How can a nanobody grip a surface where charged and oily side chains lie side by side? The target, a single-stranded DNA-binding protein from Erysipelotrichaceae, offers strands, loops and a stretch of helix that mix arginines and acidic residues with tryptophan and leucine. Any polar group buried there needs a partner to replace the water it loses.

The target's sequence: MLNVFCLAGRLAEDPVMRETPGGIRMAEVTLEVERPFANAQGLYEKDRITLEVWRGLADTIGSVCRGGSWVTAKGRIASRPYEKDGKVWNNYSFVAERVDVLS

The starting nanobody: EVQLVESGGGLVQPGGSLTLSCAASGSSISNYILAWYRQAPGKKRELVAEISNLGITFYMDSVKGRFTISRDNAKNSVYLQMNSLRAEDTAVYYCAAVDAARPELEFPHWGQGTLVTVSS

Modelled complex:
């Protein structure tokens, strides 16, 4: 079934490289994506969207990108449910599958 | 459930080459991330190379330029071409698979391993 996000933006900061306790490499990549409309002050606000980038793609992005890099990203939205106080809360992750560096 | 069987290990002189194969059964590998690990005596198992369902590869630094991971979904197999072998490459090599939909998970599926000995 259909589950896709597509984003174009600049990295807000250098990729944050991490490892899970099990040794799985990943990166947190935060994009600033400008809104296509101005606010009441005539300014274009930006959405900050953090992507999860896993394994070999994370290694590549960590080596070639820095804060300010322009990228396009395509991936899927994954649910990350967790339980707290007997209630299930749904959390979401933007899991990158492809990231192309434009600059 | 996917089952993995490695082959192609053996004794080789330094500078030589070997091709390892991993045949999968029980499920198609097309939606799996596949990897080769190795474990030398007295050492922890380490990731050697990995290939995603989309063909994105990773190599540990010491094997870059010498080893090539590849997959053939039609033959349900993954390969490790090992060139310019060194004594430090001596280890049992393991094939591993994880569902590509869950890239955050550790590998749950492992082969039995195949021994590679690099010795003069």
């Amino acid at each position: 079934m259909l589950n896709v996000f597509c984003l174009a933006g600049r990295l807000a900061e250098d990729p944050v490289m991490r490892e899970t306790p099990g040794g799985i490499r990943m990166a947190e990549v935060t994009l600033e994506v400008e809104r296509p409309f101005a606010n009441a002050q005539g300014l274009y606000e930006k959405d900050r969207i953090t992507l999860e980038v896993w394994r070999g793609l994370a290694d590549t992005i960590g080596s070639v990108c820095r804060g300010g890099s322009w990228v396009t990203a395509k991936g899927r939205i994954a649910s990350r449910p967790y339980e707290k106080d007997g209630k299930v809360w749904n959390n979401y992750s933007f899991v990158a599958e492809r990231v192309d560096v434009l600059s | 459930e996917v089952q993995l069987v490695e082959s192609g290990g053996g004794l080789v002189q330094p500078g030589g080459s070997l091709t390892l194969s991993c045949a999968a059964s029980g499920s198609s590998i097309s939606n799996y991330i596949l990897a080769w690990y190795r474990q030398a005596p007295g050492k922890k198992r380490e990731l050697v190379a990995e290939i995603s369902n989309l063909g994105i590869t990773f190599y540990m630094d010491s094997v870059k330029g010498r080893f090539t991971i590849s997959r053939d979904n039609a033959k349900n197999s993954v390969y490790l071409q090992m060139n310019s072998l060194r004594a430090e490459d001596t280890a049992v090599y393991y094939c591993a698979a994880v569902d590509a939909a869950r890239p955050e998970l550790e590998f749950p599926h492992w082969g039995q391993g195949t021994l590679v000995t690099v010795s003069s």

Every structure and binding effect described here is computed, and none has been measured. Residues are numbered sequentially along each chain, without an antibody numbering scheme. Substitutions are always in the nanobody, and each mutant is built on and compared with the best design so far, called the template.

What happens with P108L, which replaces a CDR3 proline that has no steady contact with the target?

The result is a predicted loss. The mutant cannot be placed on the target with confidence, perhaps because proline helps shape the loop in this template.

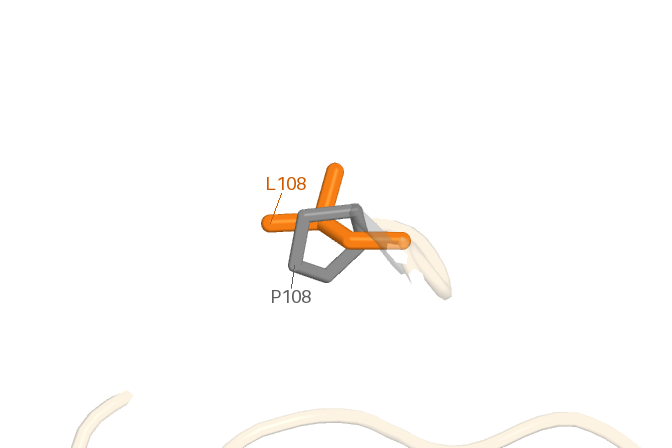
Close-up of P108L, with no target residue near enough to draw; close-ups show the old side chain in gray, the new in orange and target residues in blue. Dashes in these pictures mark polar contacts in a single prediction; the discussion ignores those that don't recur across predictions.

What does L54G do in CDR2, where the leucine rests against target Glu97?

Predicted binding is about the same, and the template stays. Gly54 makes no lasting contact, which suggests that the leucine's packing is worth little.

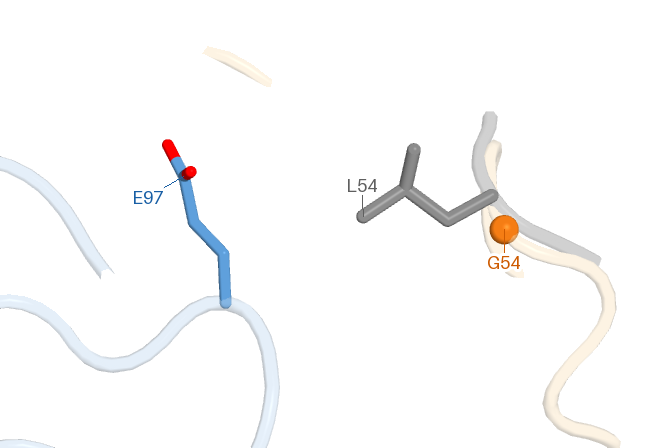
L54G beside target Glu97.

How does L54G/I56T fare, replacing both that leucine and the CDR2 isoleucine that touches target Leu57?

It brings a predicted gain and becomes the template. Thr56 still touches target Leu57 and adds a hydrogen bond to the backbone of target Val99. The Gly54 backbone bonds to target Glu97 and Arg98, and binder Ser52 and Asn53 also engage Glu97. Binder Glu50 loses its salt bridge to target Arg55, and binder Glu106 leaves target Gly22. Since L54G alone changes little, threonine seems to help seat CDR2 along the strand, possibly aided by glycine's flexibility.

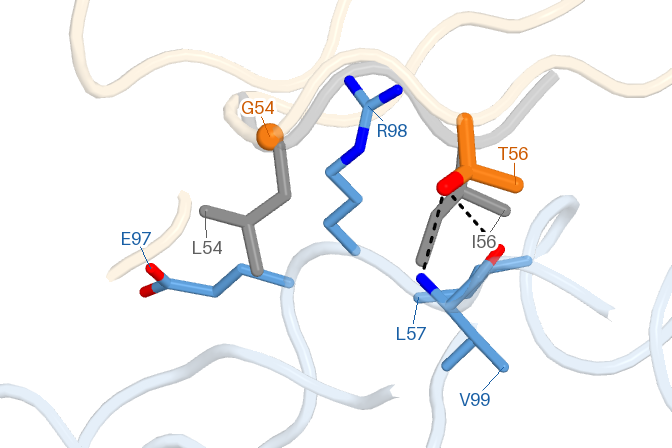
L54G/I56T with target Leu57, Glu97, Arg98 and Val99, the old binder laid onto the new pose.

What about F58Y/A101D/P108L, given that Phe58 in CDR2 lies on target Gly56 and Asp59, Ala101 in CDR3 bonds through its backbone to target Arg76, and Pro108 has no steady partner?

A predicted gain carries all three into the template. Tyr58 keeps the same neighbors, Asp101 forms a salt bridge with target Arg76, and Leu108 makes no steady contact. The charge pair is a plausible cause, though no mutant isolates it.

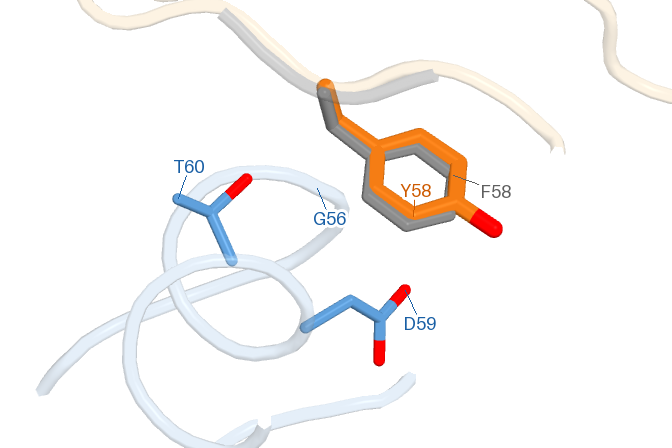
F58Y with target Gly56, Asp59 and Thr60.

What follows from V98W, which enlarges a CDR3 valine lying against target Arg55?

The predicted loss is large, and no reliable bound arrangement emerges. The indole ring is probably too bulky for the space that valine fills.

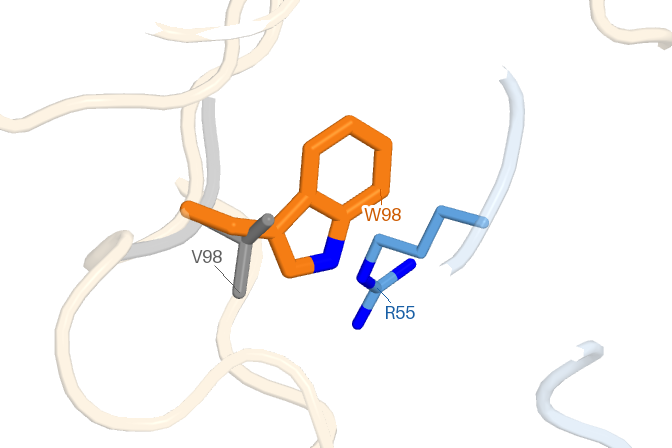
V98W beside target Arg55.

How does E50G/D101L/F107Y compare, when Glu50 in CDR2 bonds to the backbone of target Gly56, Asp101 pairs with target Arg76, and Phe107 in CDR3 touches target Arg55?

It suffers a large predicted loss, and its placement is uncertain. Removing two carboxylates that each have a polar partner may be responsible, but the three effects cannot be separated.

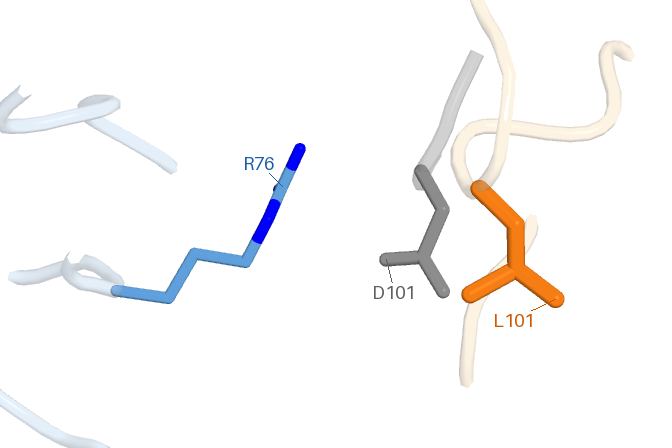
D101L with target Arg76, the mutant laid onto the template's pose.

What comes of L105D, at a CDR3 leucine whose backbone bonds to target Arg55?

A large predicted gain makes this the template. Asp105 keeps the same backbone bond, so the contacts do not explain the change. A carboxylate may simply suit the arginine's positive surroundings better than a hydrocarbon does.

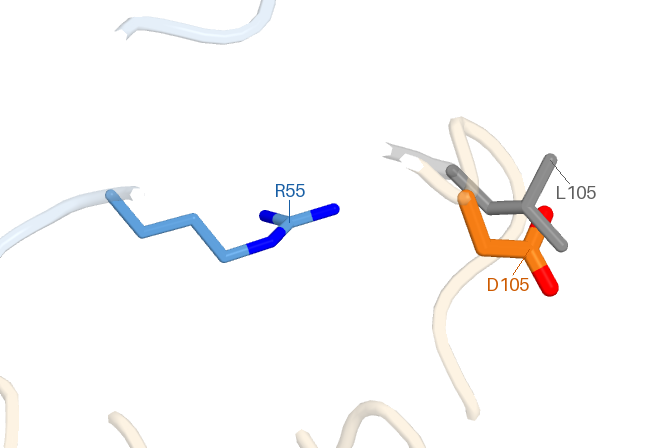
L105D beside target Arg55.

What is the effect of T56V, where the threonine touches target Leu57 and bonds to the backbone of target Val99?

There is a predicted loss. Val56 lies against target Leu57 and Arg98, but the hydrogen bond is gone. Because valine and threonine are so alike in shape, the missing hydroxyl is the likely reason.

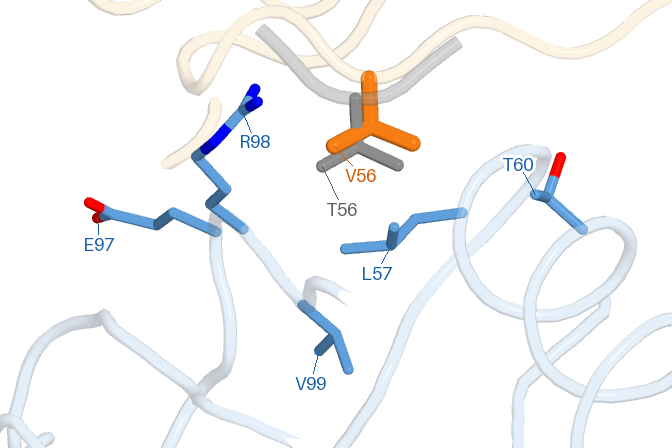
T56V among target Leu57, Thr60, Glu97, Arg98 and Val99.

And E50V/R102Q, which changes the glutamate bonded to target Gly56 and a CDR3 arginine with no steady contact?

This pair gives a large predicted loss, with no dependable model of the complex. Both mutants lacking binder Glu50 fare badly, hinting that its hydrogen bond matters, although each carries other substitutions.

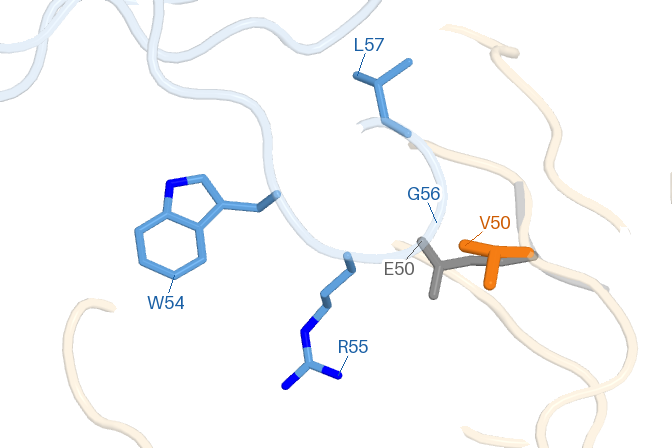
E50V with target Trp54, Arg55, Gly56 and Leu57, the mutant laid onto the template's pose.

What does Y58V do, given that the tyrosine covers Gly56 and Asp59 on the target's helix?

It causes a large predicted loss. Val58 reaches only target Gly56, and the backbone of binder Thr57 loses its bond to target Thr60. A broad ring apparently spans this patch in a way that a short, branched side chain cannot.

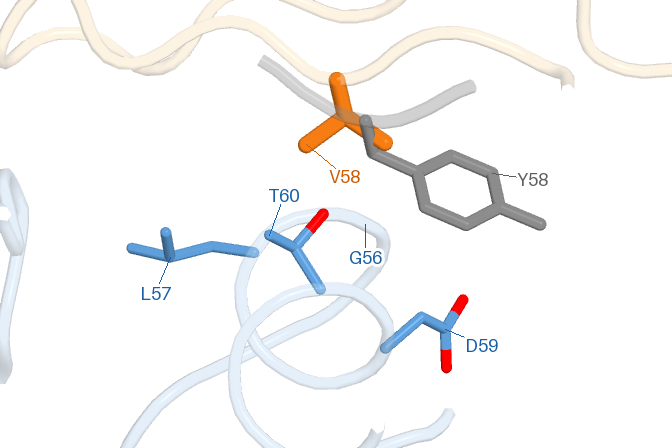
Y58V with target Gly56, Leu57, Asp59 and Thr60.

How does S52Y/D101Q/E106A fare, where Ser52 in CDR2 bonds to the backbone of target Glu97, Asp101 pairs with target Arg76, and Glu106 in CDR3 touches target Gly22 and Ile24?

A large predicted loss follows. Tyr52 instead bonds to the backbone of target Trp54 and touches Leu57, while binder Asn53 and Gly54 lose contacts with the strand. Gln101 merely rests on target Arg76, and Ala106 retains only target Ile24. Crowding of CDR2 and the missing salt bridge could both contribute.

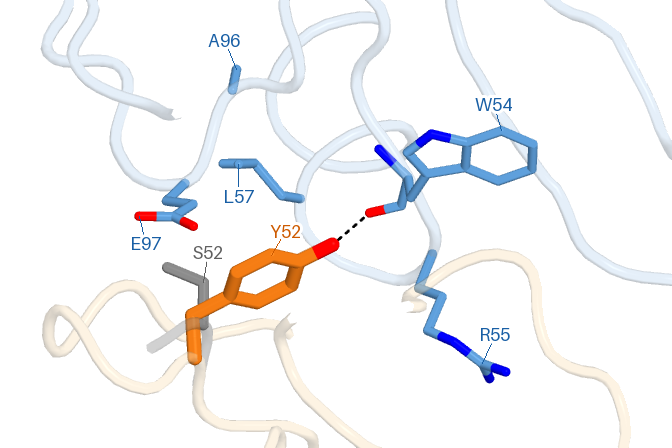
S52Y among target Trp54, Arg55, Leu57, Ala96 and Glu97.

What happens with I29L/G54S, which alters a CDR1 isoleucine without steady contacts and the glycine whose backbone bonds to target Glu97 and Arg98?

The pair incurs a large predicted loss. Leu29 finds no steady partner. Ser54 bonds to the backbone of target Glu97, but binder Ser52 and Thr56 lose their hydrogen bonds and Asn53 its packing. Even a small side chain at position 54 may upset the seated loop, though an indirect effect of I29L remains possible.

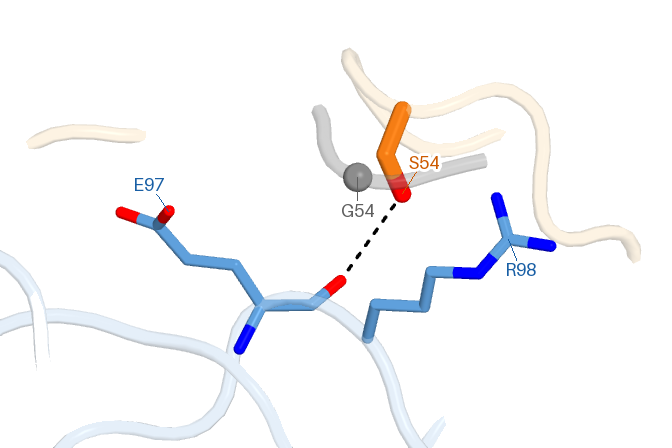
G54S with target Glu97 and Arg98.

What of G54Q/A100R/P103K, changing that same glycine, a CDR3 alanine whose backbone bonds to target Arg76, and a CDR3 proline that lies on target Trp54 and bonds through its backbone to Arg55?

The predicted loss is large, and the mutant finds no convincing position. Two new positive charges near the target's arginines may be repelled, and replacing glycine and proline may reshape both loops.

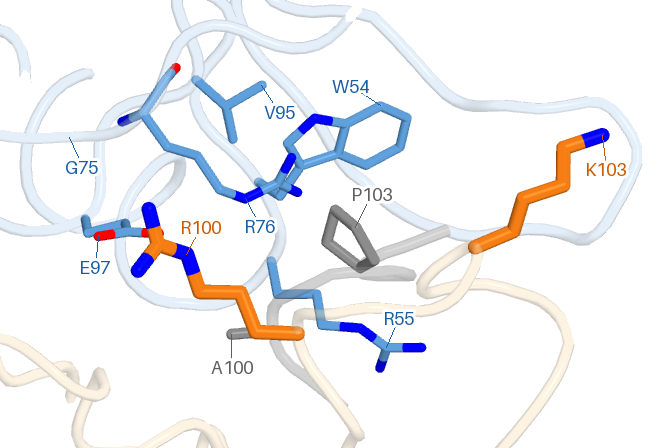
A100R/P103K with target residues including Trp54, Arg55, Arg76 and Glu97, the mutant laid onto the template's pose.

How does Y58H/P103Y compare, replacing the tyrosine on target Gly56 and Asp59 and the proline on target Trp54?

It shows a large predicted loss, leaving no trustworthy contacts to inspect. Histidine may cover the helix less well, or tyrosine may not fit the proline's place.

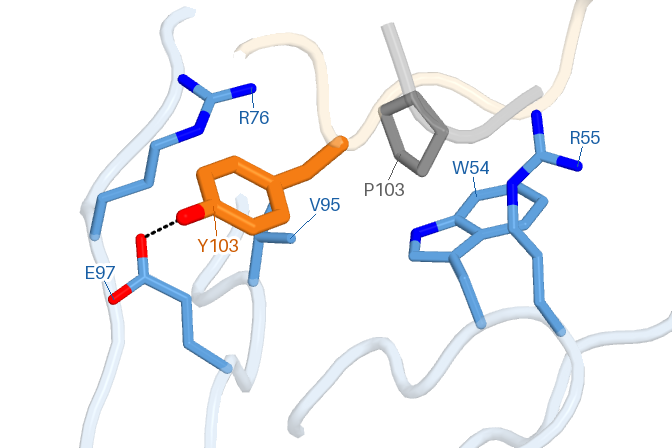
P103Y among target Trp54, Arg55, Arg76, Val95 and Glu97.

What does G55Y do at a CDR2 glycine that only grazes target Glu97 and Arg98?

Predicted binding is essentially unchanged, so the template is kept. Tyr55 brushes the same residues, and binder Gly54 loses its bond to target Arg98. There seems to be room for a ring here, but little for it to hold.

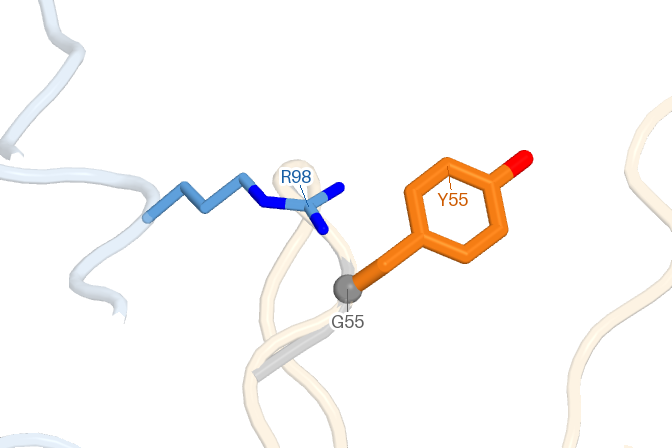
G55Y beside target Arg98.

What follows from P103Q alone, at the proline that contacts target Trp54 and Arg55?

The outcome is a large predicted loss. Gln103 keeps the backbone bond to target Arg55 but leaves Trp54, and the nanobody shifts. Binder Tyr37, Lys44 and Tyr58 gain contacts with target Ile24, Glu19 and Asp59 respectively, while binder Ser52, Asn53 and Gly54 each lose one with target Glu97. The rigid proline ring against the tryptophan probably helps align the whole interface.

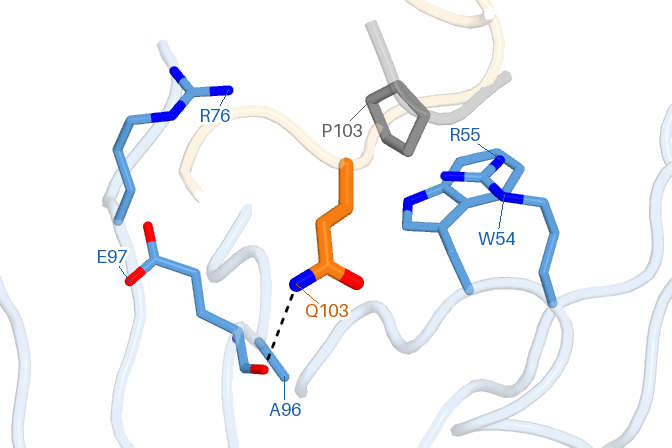
P103Q among target Trp54, Arg55, Arg76, Ala96 and Glu97.

And G55K/T56Q/E104F, where Gly55 skims target Glu97 and Arg98, Thr56 engages target Leu57 and Val99, and Glu104 in CDR3 leans on target Trp54?

Together they give a predicted loss. Gln56 and Phe104 preserve the old contacts, Lys55 and Gln56 engage target Arg98, and binder Ile33, Tyr37 and Glu50 gain contacts with target Arg55. However, backbone bonds from binder Gly54, Ala100 and Asp105 to target Glu97, Arg76 and Arg55 disappear. Those bonds may be worth more than their replacements.

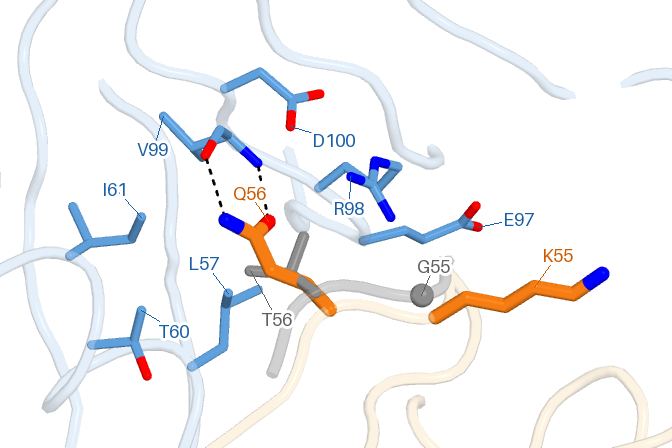
G55K/T56Q with target residues including Leu57, Glu97, Arg98 and Val99.

What is the effect of S52I/L108I, replacing the serine bonded to target Glu97 and a leucine that just reaches target Arg55?

It produces a large predicted loss, with no well-defined binding position. Isoleucine, like tyrosine earlier, may be too large for position 52, and it cannot supply serine's hydrogen bond. L108I may also play a part.

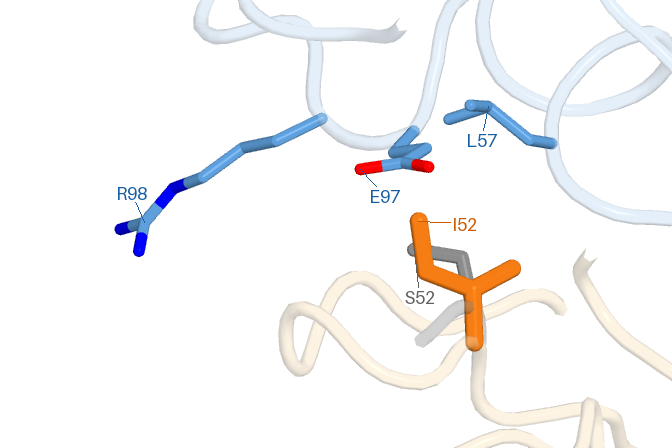
S52I with target Leu57, Glu97 and Arg98.

Which design comes out best overall?

It is the template carrying L54G/I56T/F58Y/A101D/L105D/P108L, a large predicted gain over the start with a confidently modelled interface.

Its sequence: EVQLVESGGGLVQPGGSLTLSCAASGSSISNYILAWYRQAPGKKRELVAEISNGGTTYYMDSVKGRFTISRDNAKNSVYLQMNSLRAEDTAVYYCAAVDADRPEDEFLHWGQGTLVTVSS

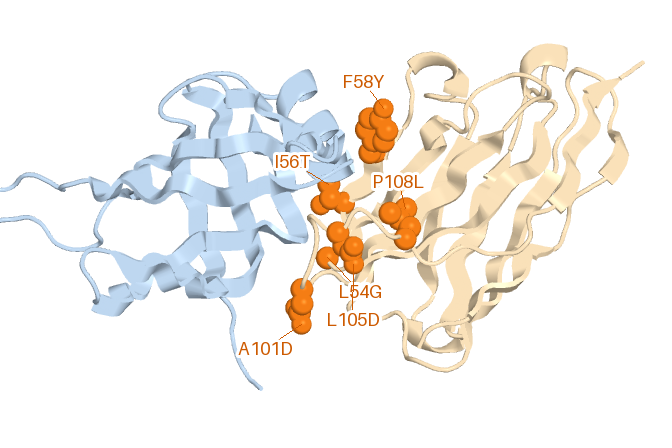
The whole final complex, with the target pale blue, the binder pale orange and side chains that differ from the start as orange spheres.

What, then, does this target want from a binder?

The predictions favor a compact CDR2 that hydrogen-bonds along the target strand from Glu97 to Val99, using a small Ser52, a polar Asn53, a flexible Gly54 and the hydroxyl of Thr56. Against the target's helix they favor a broad aromatic ring at binder position 58, probably supported by Glu50. In CDR3 they favor a modest Val98 beside target Arg55, Pro103 against target Trp54, and aspartate near the target's arginines, clearly at position 105 and probably at 101.

They disfavor bulk at binder position 98, replacing Pro103, shrinking Tyr58 and removing the Thr56 hydroxyl. Combined substitutions also caution against enlarging Ser52 or Gly54, adding positive charge to CDR3, and trading backbone hydrogen bonds for extra side-chain contacts.